Side-chain swaps in an antibody Fv against a Paenibacillus ankyrin repeat protein

The target is an ankyrin repeat domain-containing protein from Paenibacillus, and the sequence here may be just one domain of it. The site takes in the start of the chain, exposed helical surfaces and the adjoining loops.

Target sequence: MCWGWTALHQAVDLSIDGTLQTGGSPGEEPVDILEYLLDRGADVHITDSKGSSPIDVAMSYKSEKIVQFLQEYRPVQPD

Starting antibody Fv: VH: EVQLVESGGGLVQPGGSLRLSCATSGFYSDGPNVSWVRQPPGKALEWLGFIIILGNKETTEYSASVKGRFSISRDNSQSILYLQMNTLRAEDSATYYCARIRLSGGRLNYWGQGTSVTVSS VL: DIVMTQSPSSLAVSAGEKVTMSCKSSQSLFYSNDNKNLLAWYQQKPGQSPKLLIYWASTRYSGVPDRFTGSGSGTDFTLTINGVQAEDLAVYYCKQSYDLHTFGGGTKLELK

The two are predicted to dock like this:
Amino acid sequence: MCWGWTALHQAVDLSIDGTLQTGGSPGEEPVDILEYLLDRGADVHITDSKGSSPIDVAMSYKSEKIVQFLQEYRPVQPD
Amino acid sequence: EVQLVESGGGLVQPGGSLRLSCATSGFYSDGPNVSWVRQPPGKALEWLGFIIILGNKETTEYSASVKGRFSISRDNSQSILYLQMNTLRAEDSATYYCARIRLSGGRLNYWGQGTSVTVSS
Amino acid sequence: DIVMTQSPSSLAVSAGEKVTMSCKSSQSLFYSNDNKNLLAWYQQKPGQSPKLLIYWASTRYSGVPDRFTGSGSGTDFTLTINGVQAEDLAVYYCKQSYDLHTFGGGTKLELK
């Protein structure tokens, strides 16, 4: 699948599917790797070769937590 | 408890049509992204195609062997996926599986038990 | 289309032995964007649906025993089973996901 997924696309997918695979519930999806990537300049709106963003991955899973986290993320501003 | 369950297999004449269903449950969403895979009796697995939905974007792709004859779709609830098979041939006789596909690596990590299709005069 | 060739078509081994099987692709499966080889291994036991063992050529899927090891890159890939057990009797398939998807013809593992 050569769709040009960024690290953020992959981390979103892993966070949600990893929760599903271990029998977790919606709202238990970890955000620590997502926050790490975003703090280092990952782009929530960057698209793969089919036009899908990291937010679109979260929407496909219907993960309200991850969609909201990505939509509400605010970069730490340098002083 | 993730499950995929195929149904709708049976005996069909050459040139006929058949629609297979893949009922899904235990996923967070209304339904997962899936691939269809078939296996003729005693033979190797053959990938047929996938449907991938990300946000509002739906992408389908098919193997050359079935492109133009088969189509993959899902219901309005997105919990049931379909394989529409047209212009069936004897070589389409197989067990048909639906499998959850992850775009990352293209891996098929959950599989149904399969449904049998026999194309015979 | 990418052609996947597995060898041998079948093999028989004694329990506890090391087994290797080959999967070759007609073109490179290395995707530089991800720095990954887009190759997976599946196990199909008699009368069962396939199960995922390995993806990205060498990454074990969750719950897969450590005796299963995937290796290789580009066009040449190997699945190794260190210390075969009776429950490992199956057909093993490689599959590329670089351009569409293609399974290999399979390698059947039997006990002597």
């Amino acid at each position: 699948m050569c769709w040009g997924w960024t690290a953020l696309h992959q981390a979103v997918d892993l966070s949600i599917d990893g929760t599903l695979q271990t029998g977790g519930s919606p709202g238990e999806e970890p955000v620590d790797i997502l926050e790490y990537l975003l703090d280092r300049g990952a782009d929530v709106h960057i698209t793969d070769s089919k036009g899908s963003s990291p937010i679109d991955v979260a929407m496909s899973y219907k993960s309200e937590k991850i969609v909201q986290f990505l939509q509400e993320y605010r970069p730490v501003q340098p002083d | 408890e993730v499950q995929l369950v195929e149904s709708g297999g049976g005996l069909v004449q050459p040139g006929g049509s058949l629609r297979l269903s893949c009922a899904t449950s235990g996923f967070y969403s209304d339904g997962p992204n899936v691939s269809w895979v078939r296996q003729p009796p005693g033979k190797a697995l053959e990938w047929l195609g996938f449907i991938i939905i990300l946000g509002n974007k739906e992408t389908t792709e098919y193997s050359a062997s079935v492109k133009g004859r088969f189509s993959i779709s899902r219901d309005n609830s997105q919990s049931i996926l379909y394989l529409q098979m047209n212009t069936l041939r004897a070589e389409d006789s197989a067990t048909y599986y639906c499998a959850r596909i992850r775009l990352s690596g293209g891996r098929l990590n959950y599989w149904g038990q399969g449904t049998s299709v026999t194309v015979s005069s | 289309d990418i052609v996947m060739t597995q060898s041998p078509s079948s093999l028989a081994v004694s329990a506890g032995e090391k087994v290797t099987m080959s999967c070759k692709s007609s073109q490179s499966l290395f995707y530089s964007n991800d720095n990954k080889n887009l190759l997976a291994w599946y196990q199909q036991k008699p009368g069962q649906s396939p199960k995922l063992l390995i993806y990205w050529a060498s990454t074990r899927y969750s719950g897969v025993p450590d005796r299963f090891t995937g290796s290789g890159s580009g066009t040449d890939f190997t699945l190794t089973i260190n210390g075969v057990q009776a429950e490992d009797l199956a057909v093993y398939y490689c599959k590329q996901s670089y351009d569409l998807h293609t399974f290999g013809g399979g390698t059947k593992l039997e006990l002597k």

Every structure and binding effect described here is a computed prediction, and none has been measured. Antibody residues are marked heavy or light and numbered sequentially along each chain, without a standard antibody scheme. Each mutant is made from and compared with the working design, meaning the best so far, which at first is the starting Fv.

The first mutant is light Tyr31Phe/Ser97Phe. Light Tyr31, in CDR-L1, rests against target Cys2 and hydrogen bonds to the backbone of target Gly4, while light Ser97, in CDR-L3, makes a backbone-to-backbone hydrogen bond with target Met1. Predicted binding is reduced, and the pair is dropped. The mutant has no reliable modelled placement. Phenylalanine lacks tyrosine's hydroxyl and is much bulkier than serine, so either swap could be responsible.

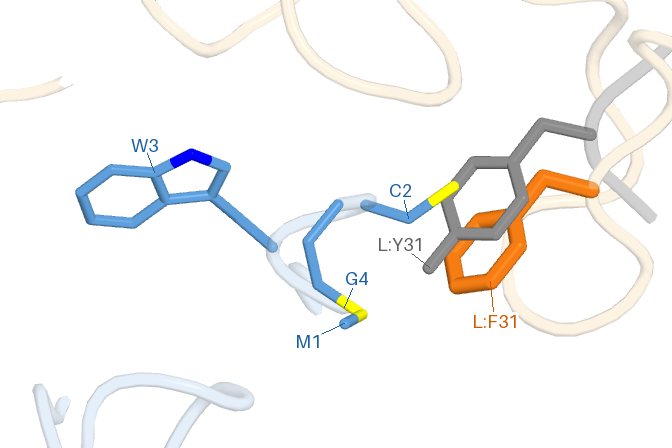
Light Tyr31Phe beside target Met1, Cys2, Trp3 and Gly4, with the old side chain gray, the new one orange and target residues blue. Here and below, any dashes link polar atoms that lie close in one sampled model; a bond that most other predictions lack is treated as absent in the text.

Light Tyr31Trp changes only the tyrosine that contacts target Cys2 and Gly4. It comes out far behind in the prediction and is not kept. Its new contacts are uncertain, but aromatic character alone seems insufficient here. An indole has a different shape and cannot put its hydrogen bond donor where the hydroxyl sits.

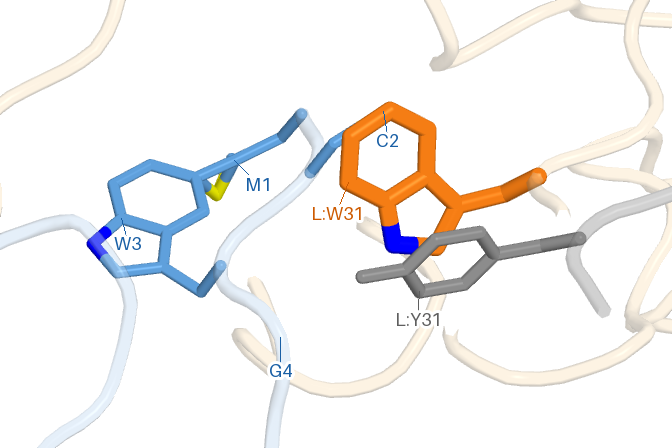
Light Tyr31Trp with target Met1 through Gly4.

Next is heavy Lys57Tyr/light Tyr31Ser. Heavy Lys57, in CDR-H2, only grazes target Lys50 and Gly51, and light Tyr31 holds target Cys2 and Gly4. The combination is predicted to be very harmful and is discarded. No trustworthy arrangement emerges. Serine keeps a hydroxyl but loses the ring and its reach, which is a plausible cost, though the heavy swap cannot be judged separately.

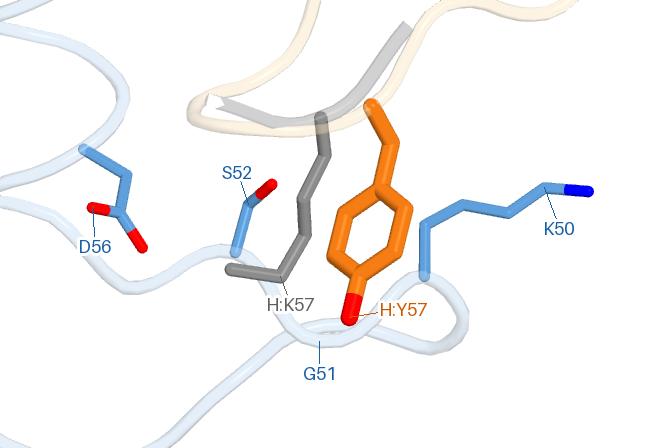
Heavy Lys57Tyr near target Lys50, Gly51, Ser52 and Asp56.

Heavy Thr59Gly removes a CDR-H2 side chain that lies against target Trp3. Predicted binding is sharply reduced, so threonine stays. The resulting complex is too uncertain to read. Glycine offers no side chain to the target's indole, and replacing a beta-branched residue with such a flexible one may also loosen CDR-H2.

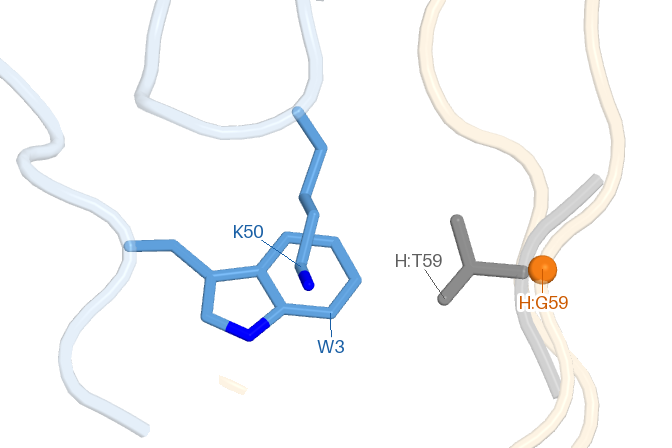
Heavy Thr59Gly overlaid on the earlier design's pose, with target Trp3 and Lys50.

Light Ser97Arg alters the residue whose backbone pairs with target Met1. This mutant falls far behind in the prediction and is set aside, with no dependable contacts to inspect. Arginine could in principle make the same backbone bond, so the likelier trouble is fitting a long, positively charged side chain beside the start of the target chain.

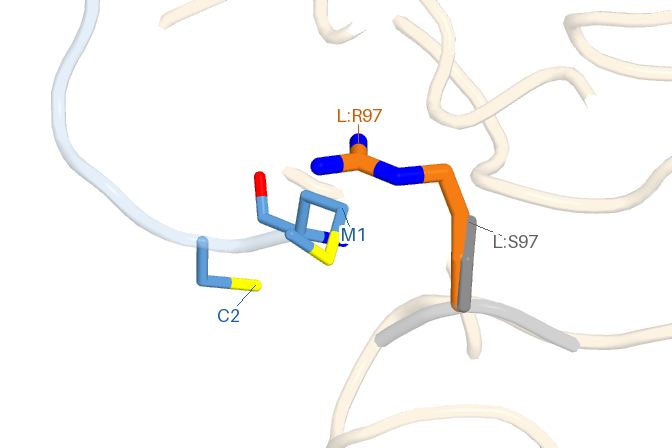
Light Ser97Arg overlaid on the earlier design's pose, with target Met1 and Cys2.

Light Tyr31Ser now appears alone, shortening the side chain that meets target Cys2 and Gly4. It is predicted to be very harmful, and tyrosine is retained. Although the geometry is unresolved, this shows that the serine swap is damaging without heavy Lys57Tyr. With both tryptophan and serine faring poorly, the position probably needs a ring and a hydroxyl at tyrosine's spacing.

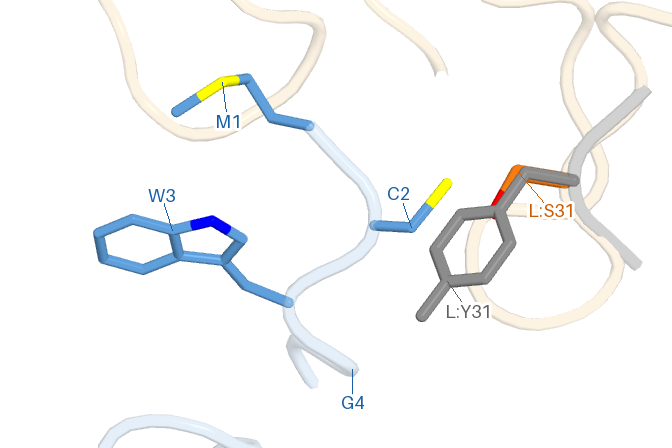
Light Tyr31Ser overlaid on the earlier design's pose, with target Met1 through Gly4.

Heavy Gly31Phe/Asn56Pro changes one residue in CDR-H1 and one in CDR-H2, neither in steady contact with the target. Predicted binding is improved, and both swaps enter the working design. Heavy Phe31 still has no consistent partner, and heavy Pro56 just brushes target Asp56. Target Met1 gains a contact with heavy Ile101 and loses one with light Leu38. These contacts hardly explain the gain. Removing a glycine and adding a proline both restrict the backbone, so steadier loops are one possibility.

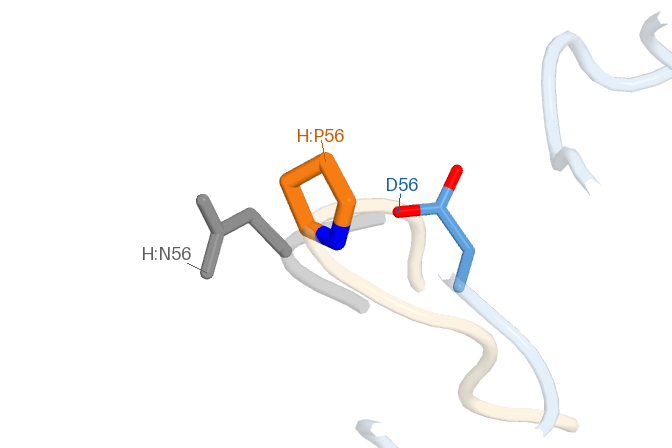
Heavy Asn56Pro next to target Asp56.

Heavy Pro56Ala/light Tyr31Trp replaces the new proline near target Asp56 along with the tyrosine at target Cys2 and Gly4. Predicted binding is greatly reduced, and neither swap is kept. The Fv cannot be placed with confidence. Since the tryptophan swap is already costly alone, this says little about alanine at heavy position 56.

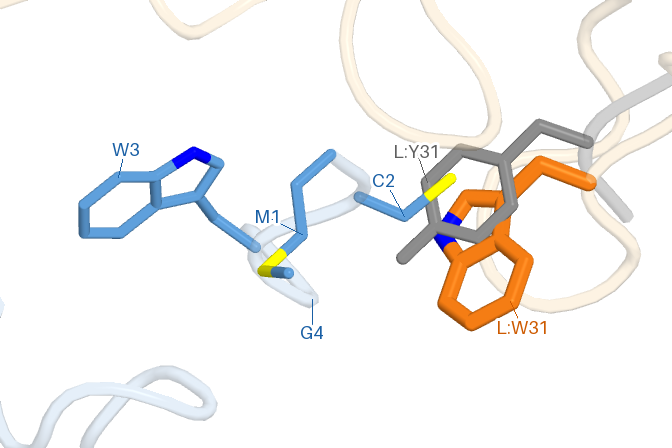
Light Tyr31Trp beside target Met1, Cys2, Trp3 and Gly4.

Light His101Phe changes a CDR-L3 ring that sits against target Met1. It comes out ahead in the prediction and is carried forward. Phenylalanine keeps that contact, and its nonpolar face probably suits methionine better than the polar imidazole does. The surroundings shift too: target Met1 gains heavy Ile52 as a neighbor in place of heavy Ile101, and its backbone bond moves from light Ser97 to heavy Leu103. Heavy Arg102 adds packing with target Asp13, while light Asn33 loses it with target Gly4.

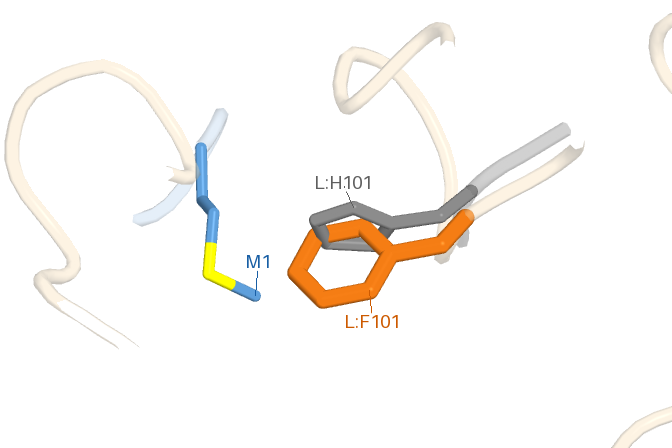
Light His101Phe with target Met1.

In heavy Asp30Asn/Pro56Lys, the CDR-H1 aspartate being replaced lies against target Lys62 and forms a salt bridge with it, while the proline skims target Asp56. The pair is predicted to be very harmful and is dropped. There is no credible model of its contacts. Neutralizing the aspartate forfeits a charge pair and removing proline frees the loop, and either could matter.

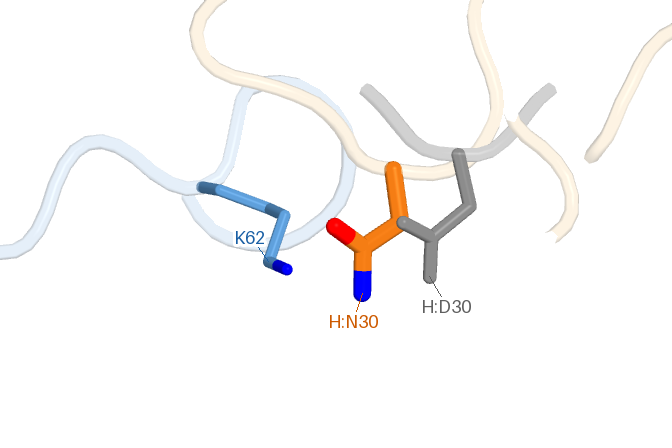
Heavy Asp30Asn beside target Lys62.

Heavy Asn33Arg lengthens a CDR-H1 residue that has no steady target contact. Predicted binding is reduced, so asparagine stays. The arginine does form a salt bridge with target Asp13, hydrogen bond to target Ser60 and lean on target Tyr61, and heavy Phe27 and Tyr28 gain contacts too. However, the hydrogen bonds from heavy Gly55 to target Ser60 and from heavy Ser104 to target Gln10 disappear, as does the packing of heavy Arg102 with target Asp13. The newcomer may be competing for partners that are already well served.

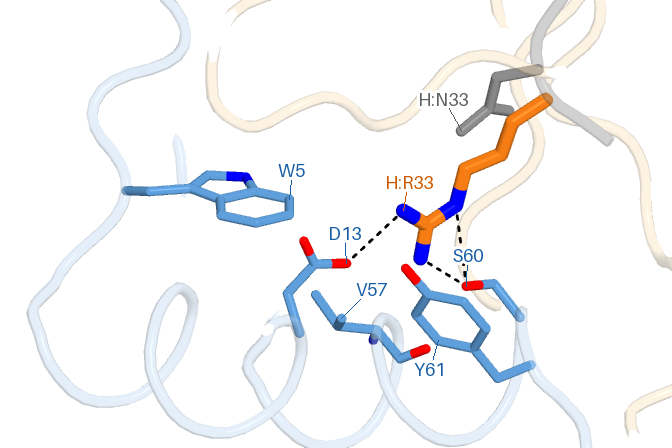
Heavy Asn33Arg among target Trp5, Asp13, Val57, Ser60 and Tyr61.

Heavy Phe50Gly takes away a CDR-H2 ring that contacts target Met1. The mutant lands far behind in the prediction and is not adopted. Its binding geometry is unclear, but losing so much nonpolar bulk probably leaves a gap beside the methionine and removes support from the loop.

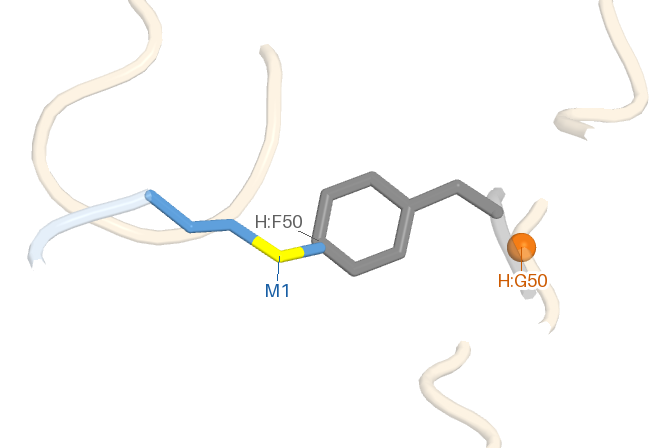
Heavy Phe50Gly next to target Met1.

Heavy Tyr28Leu/Ile52Phe changes the CDR-H1 tyrosine lying on target Leu20 and Pro26 and the CDR-H2 isoleucine touching target Met1 and Trp3. Predicted binding is strongly reduced, and the working design stands. No convincing complex is obtained. Both replacements are hydrophobic, which suggests that shape, or tyrosine's hydroxyl, matters beyond greasiness at one or both positions.

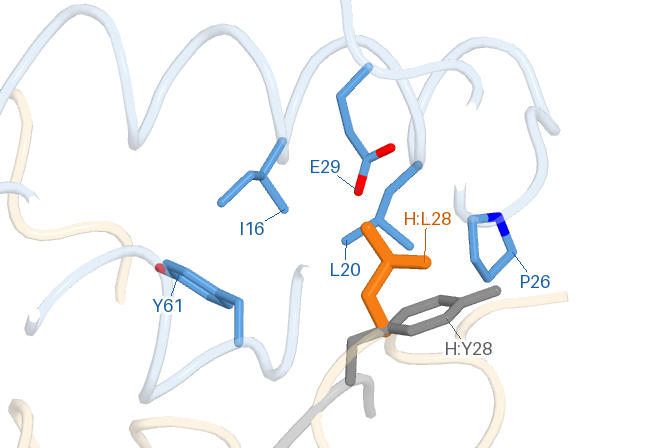
Heavy Tyr28Leu with target Ile16, Leu20, Pro26, Glu29 and Tyr61.

Heavy Gly55Ile/Arg107Phe replaces a CDR-H2 glycine whose backbone bonds to target Ser60 and a CDR-H3 arginine with no consistent target partner. The pair is predicted to be helpful, and both join the working design. Heavy Ile55 keeps that bond, adds a backbone bond to target Ser52 and nestles against target Asp56 and Met59, while heavy Phe107 makes no steady contact. Heavy Tyr28 picks up target Ile16 and Glu29, although heavy Leu54, Lys57 and Thr59 each lose a packing contact. The surface covered by isoleucine is an appealing explanation, but an indirect contribution from phenylalanine cannot be excluded.

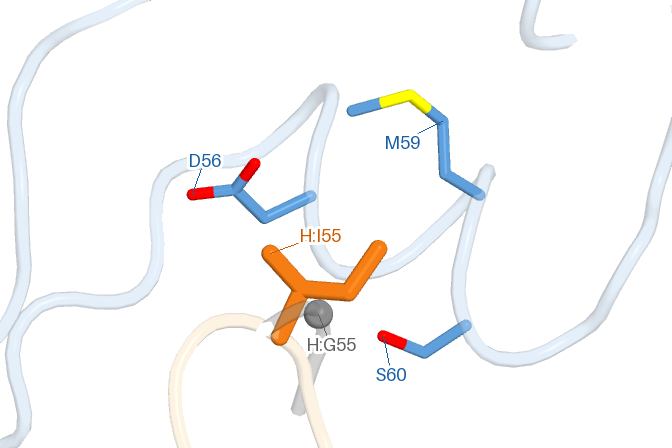
Heavy Gly55Ile beside target Asp56, Met59 and Ser60.

Heavy Tyr28His/Pro56Tyr comes next. Heavy Tyr28 now touches target Ile16, Leu20, Pro26, Glu29 and Ser63 and hydrogen bonds to the glutamate, while heavy Pro56 sits against target Gly51 and Ser52. The mutant comes out far behind in the prediction and is discarded. Its contacts cannot be assigned reliably. Histidine may be too short and polar to span that patch, or tyrosine may fit poorly in the proline's turn.

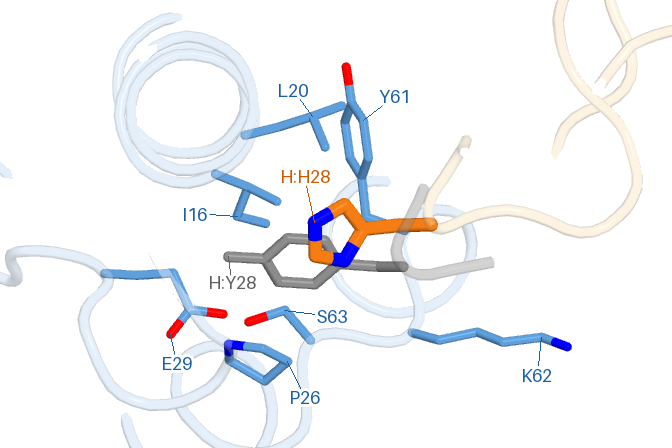
Heavy Tyr28His amid target residues including Ile16, Leu20, Pro26, Glu29 and Ser63.

Heavy Phe27Met/Arg100Gln changes a CDR-H1 ring in glancing contact with target Leu20 and a CDR-H3 arginine salt-bridged to target Asp17. Predicted binding is greatly reduced, and neither swap is kept. Heavy Met27 settles against target Leu20, Ser25 and Pro26, but heavy Gln100 only grazes that leucine. Heavy Lys57 gains target Lys50 and heavy Arg102 bridges to target Asp13, while heavy Ser29 loses its packing with target Tyr61 and Lys62. The missing charge pair at target Asp17 is a likely cost, though the swaps are not tested separately.

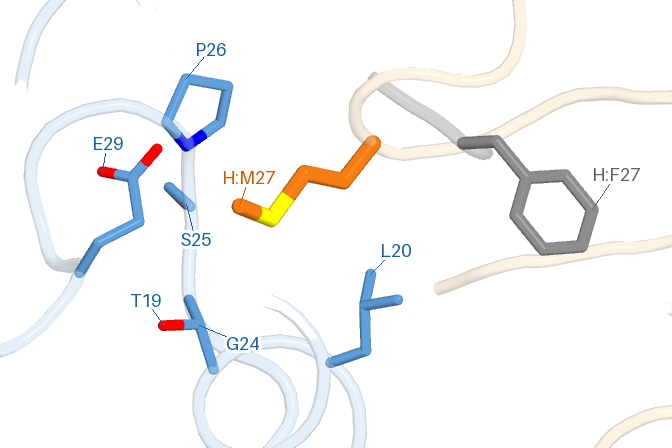
Heavy Phe27Met near target Thr19, Leu20, Gly24, Ser25, Pro26 and Glu29.

The best design overall carries heavy Gly31Phe/Gly55Ile/Asn56Pro/Arg107Phe and light His101Phe. It comes out far ahead of the starting Fv in the prediction, with moderate confidence in its modelled interface.

Final Fv: VH: EVQLVESGGGLVQPGGSLRLSCATSGFYSDFPNVSWVRQPPGKALEWLGFIIILIPKETTEYSASVKGRFSISRDNSQSILYLQMNTLRAEDSATYYCARIRLSGGFLNYWGQGTSVTVSS VL: DIVMTQSPSSLAVSAGEKVTMSCKSSQSLFYSNDNKNLLAWYQQKPGQSPKLLIYWASTRYSGVPDRFTGSGSGTDFTLTINGVQAEDLAVYYCKQSYDLFTFGGGTKLELK

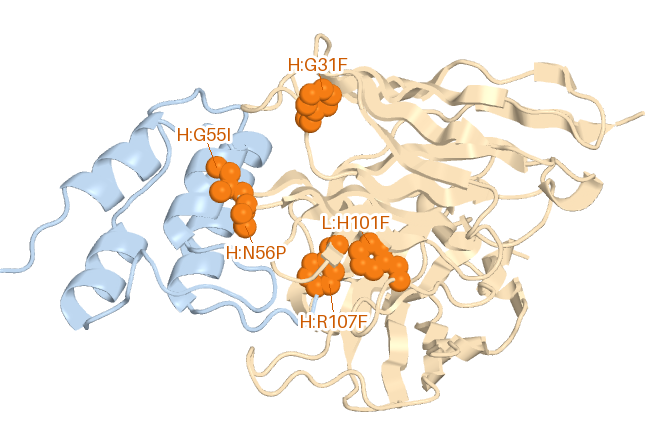
The whole final complex, with the target pale blue, the binder pale orange and side chains that differ from the start as orange spheres.

Against this target, the predictions favor aromatic side chains around the first few target residues. Phenylalanines at heavy 50 and light 101 suit target Met1, and tyrosine at light 31 supplies both a ring for target Cys2 and a hydroxyl for the nearby backbone. They also favor keeping a small serine at light 97 and threonine at heavy 59. All of these preferences have support from single swaps.

Elsewhere the evidence comes from paired swaps and is less certain. The predictions favor tyrosine at heavy 28 across target Ile16, Leu20, Pro26 and Glu29, isoleucine at heavy 52 against target Trp3, and arginine at heavy 100, which shares target Asp17 with the untested heavy Arg102. They also favor heavy Ile55 and Pro56 along the target stretch from Gly51 to Ser60, accompanied by heavy Phe31 and Phe107, whose roles are unclear. They disfavor stripping packing residues down to glycine, treating aromatic rings as interchangeable, placing arginine at light 97 or heavy 33 and, more tentatively, neutralizing heavy Asp30 or Arg100.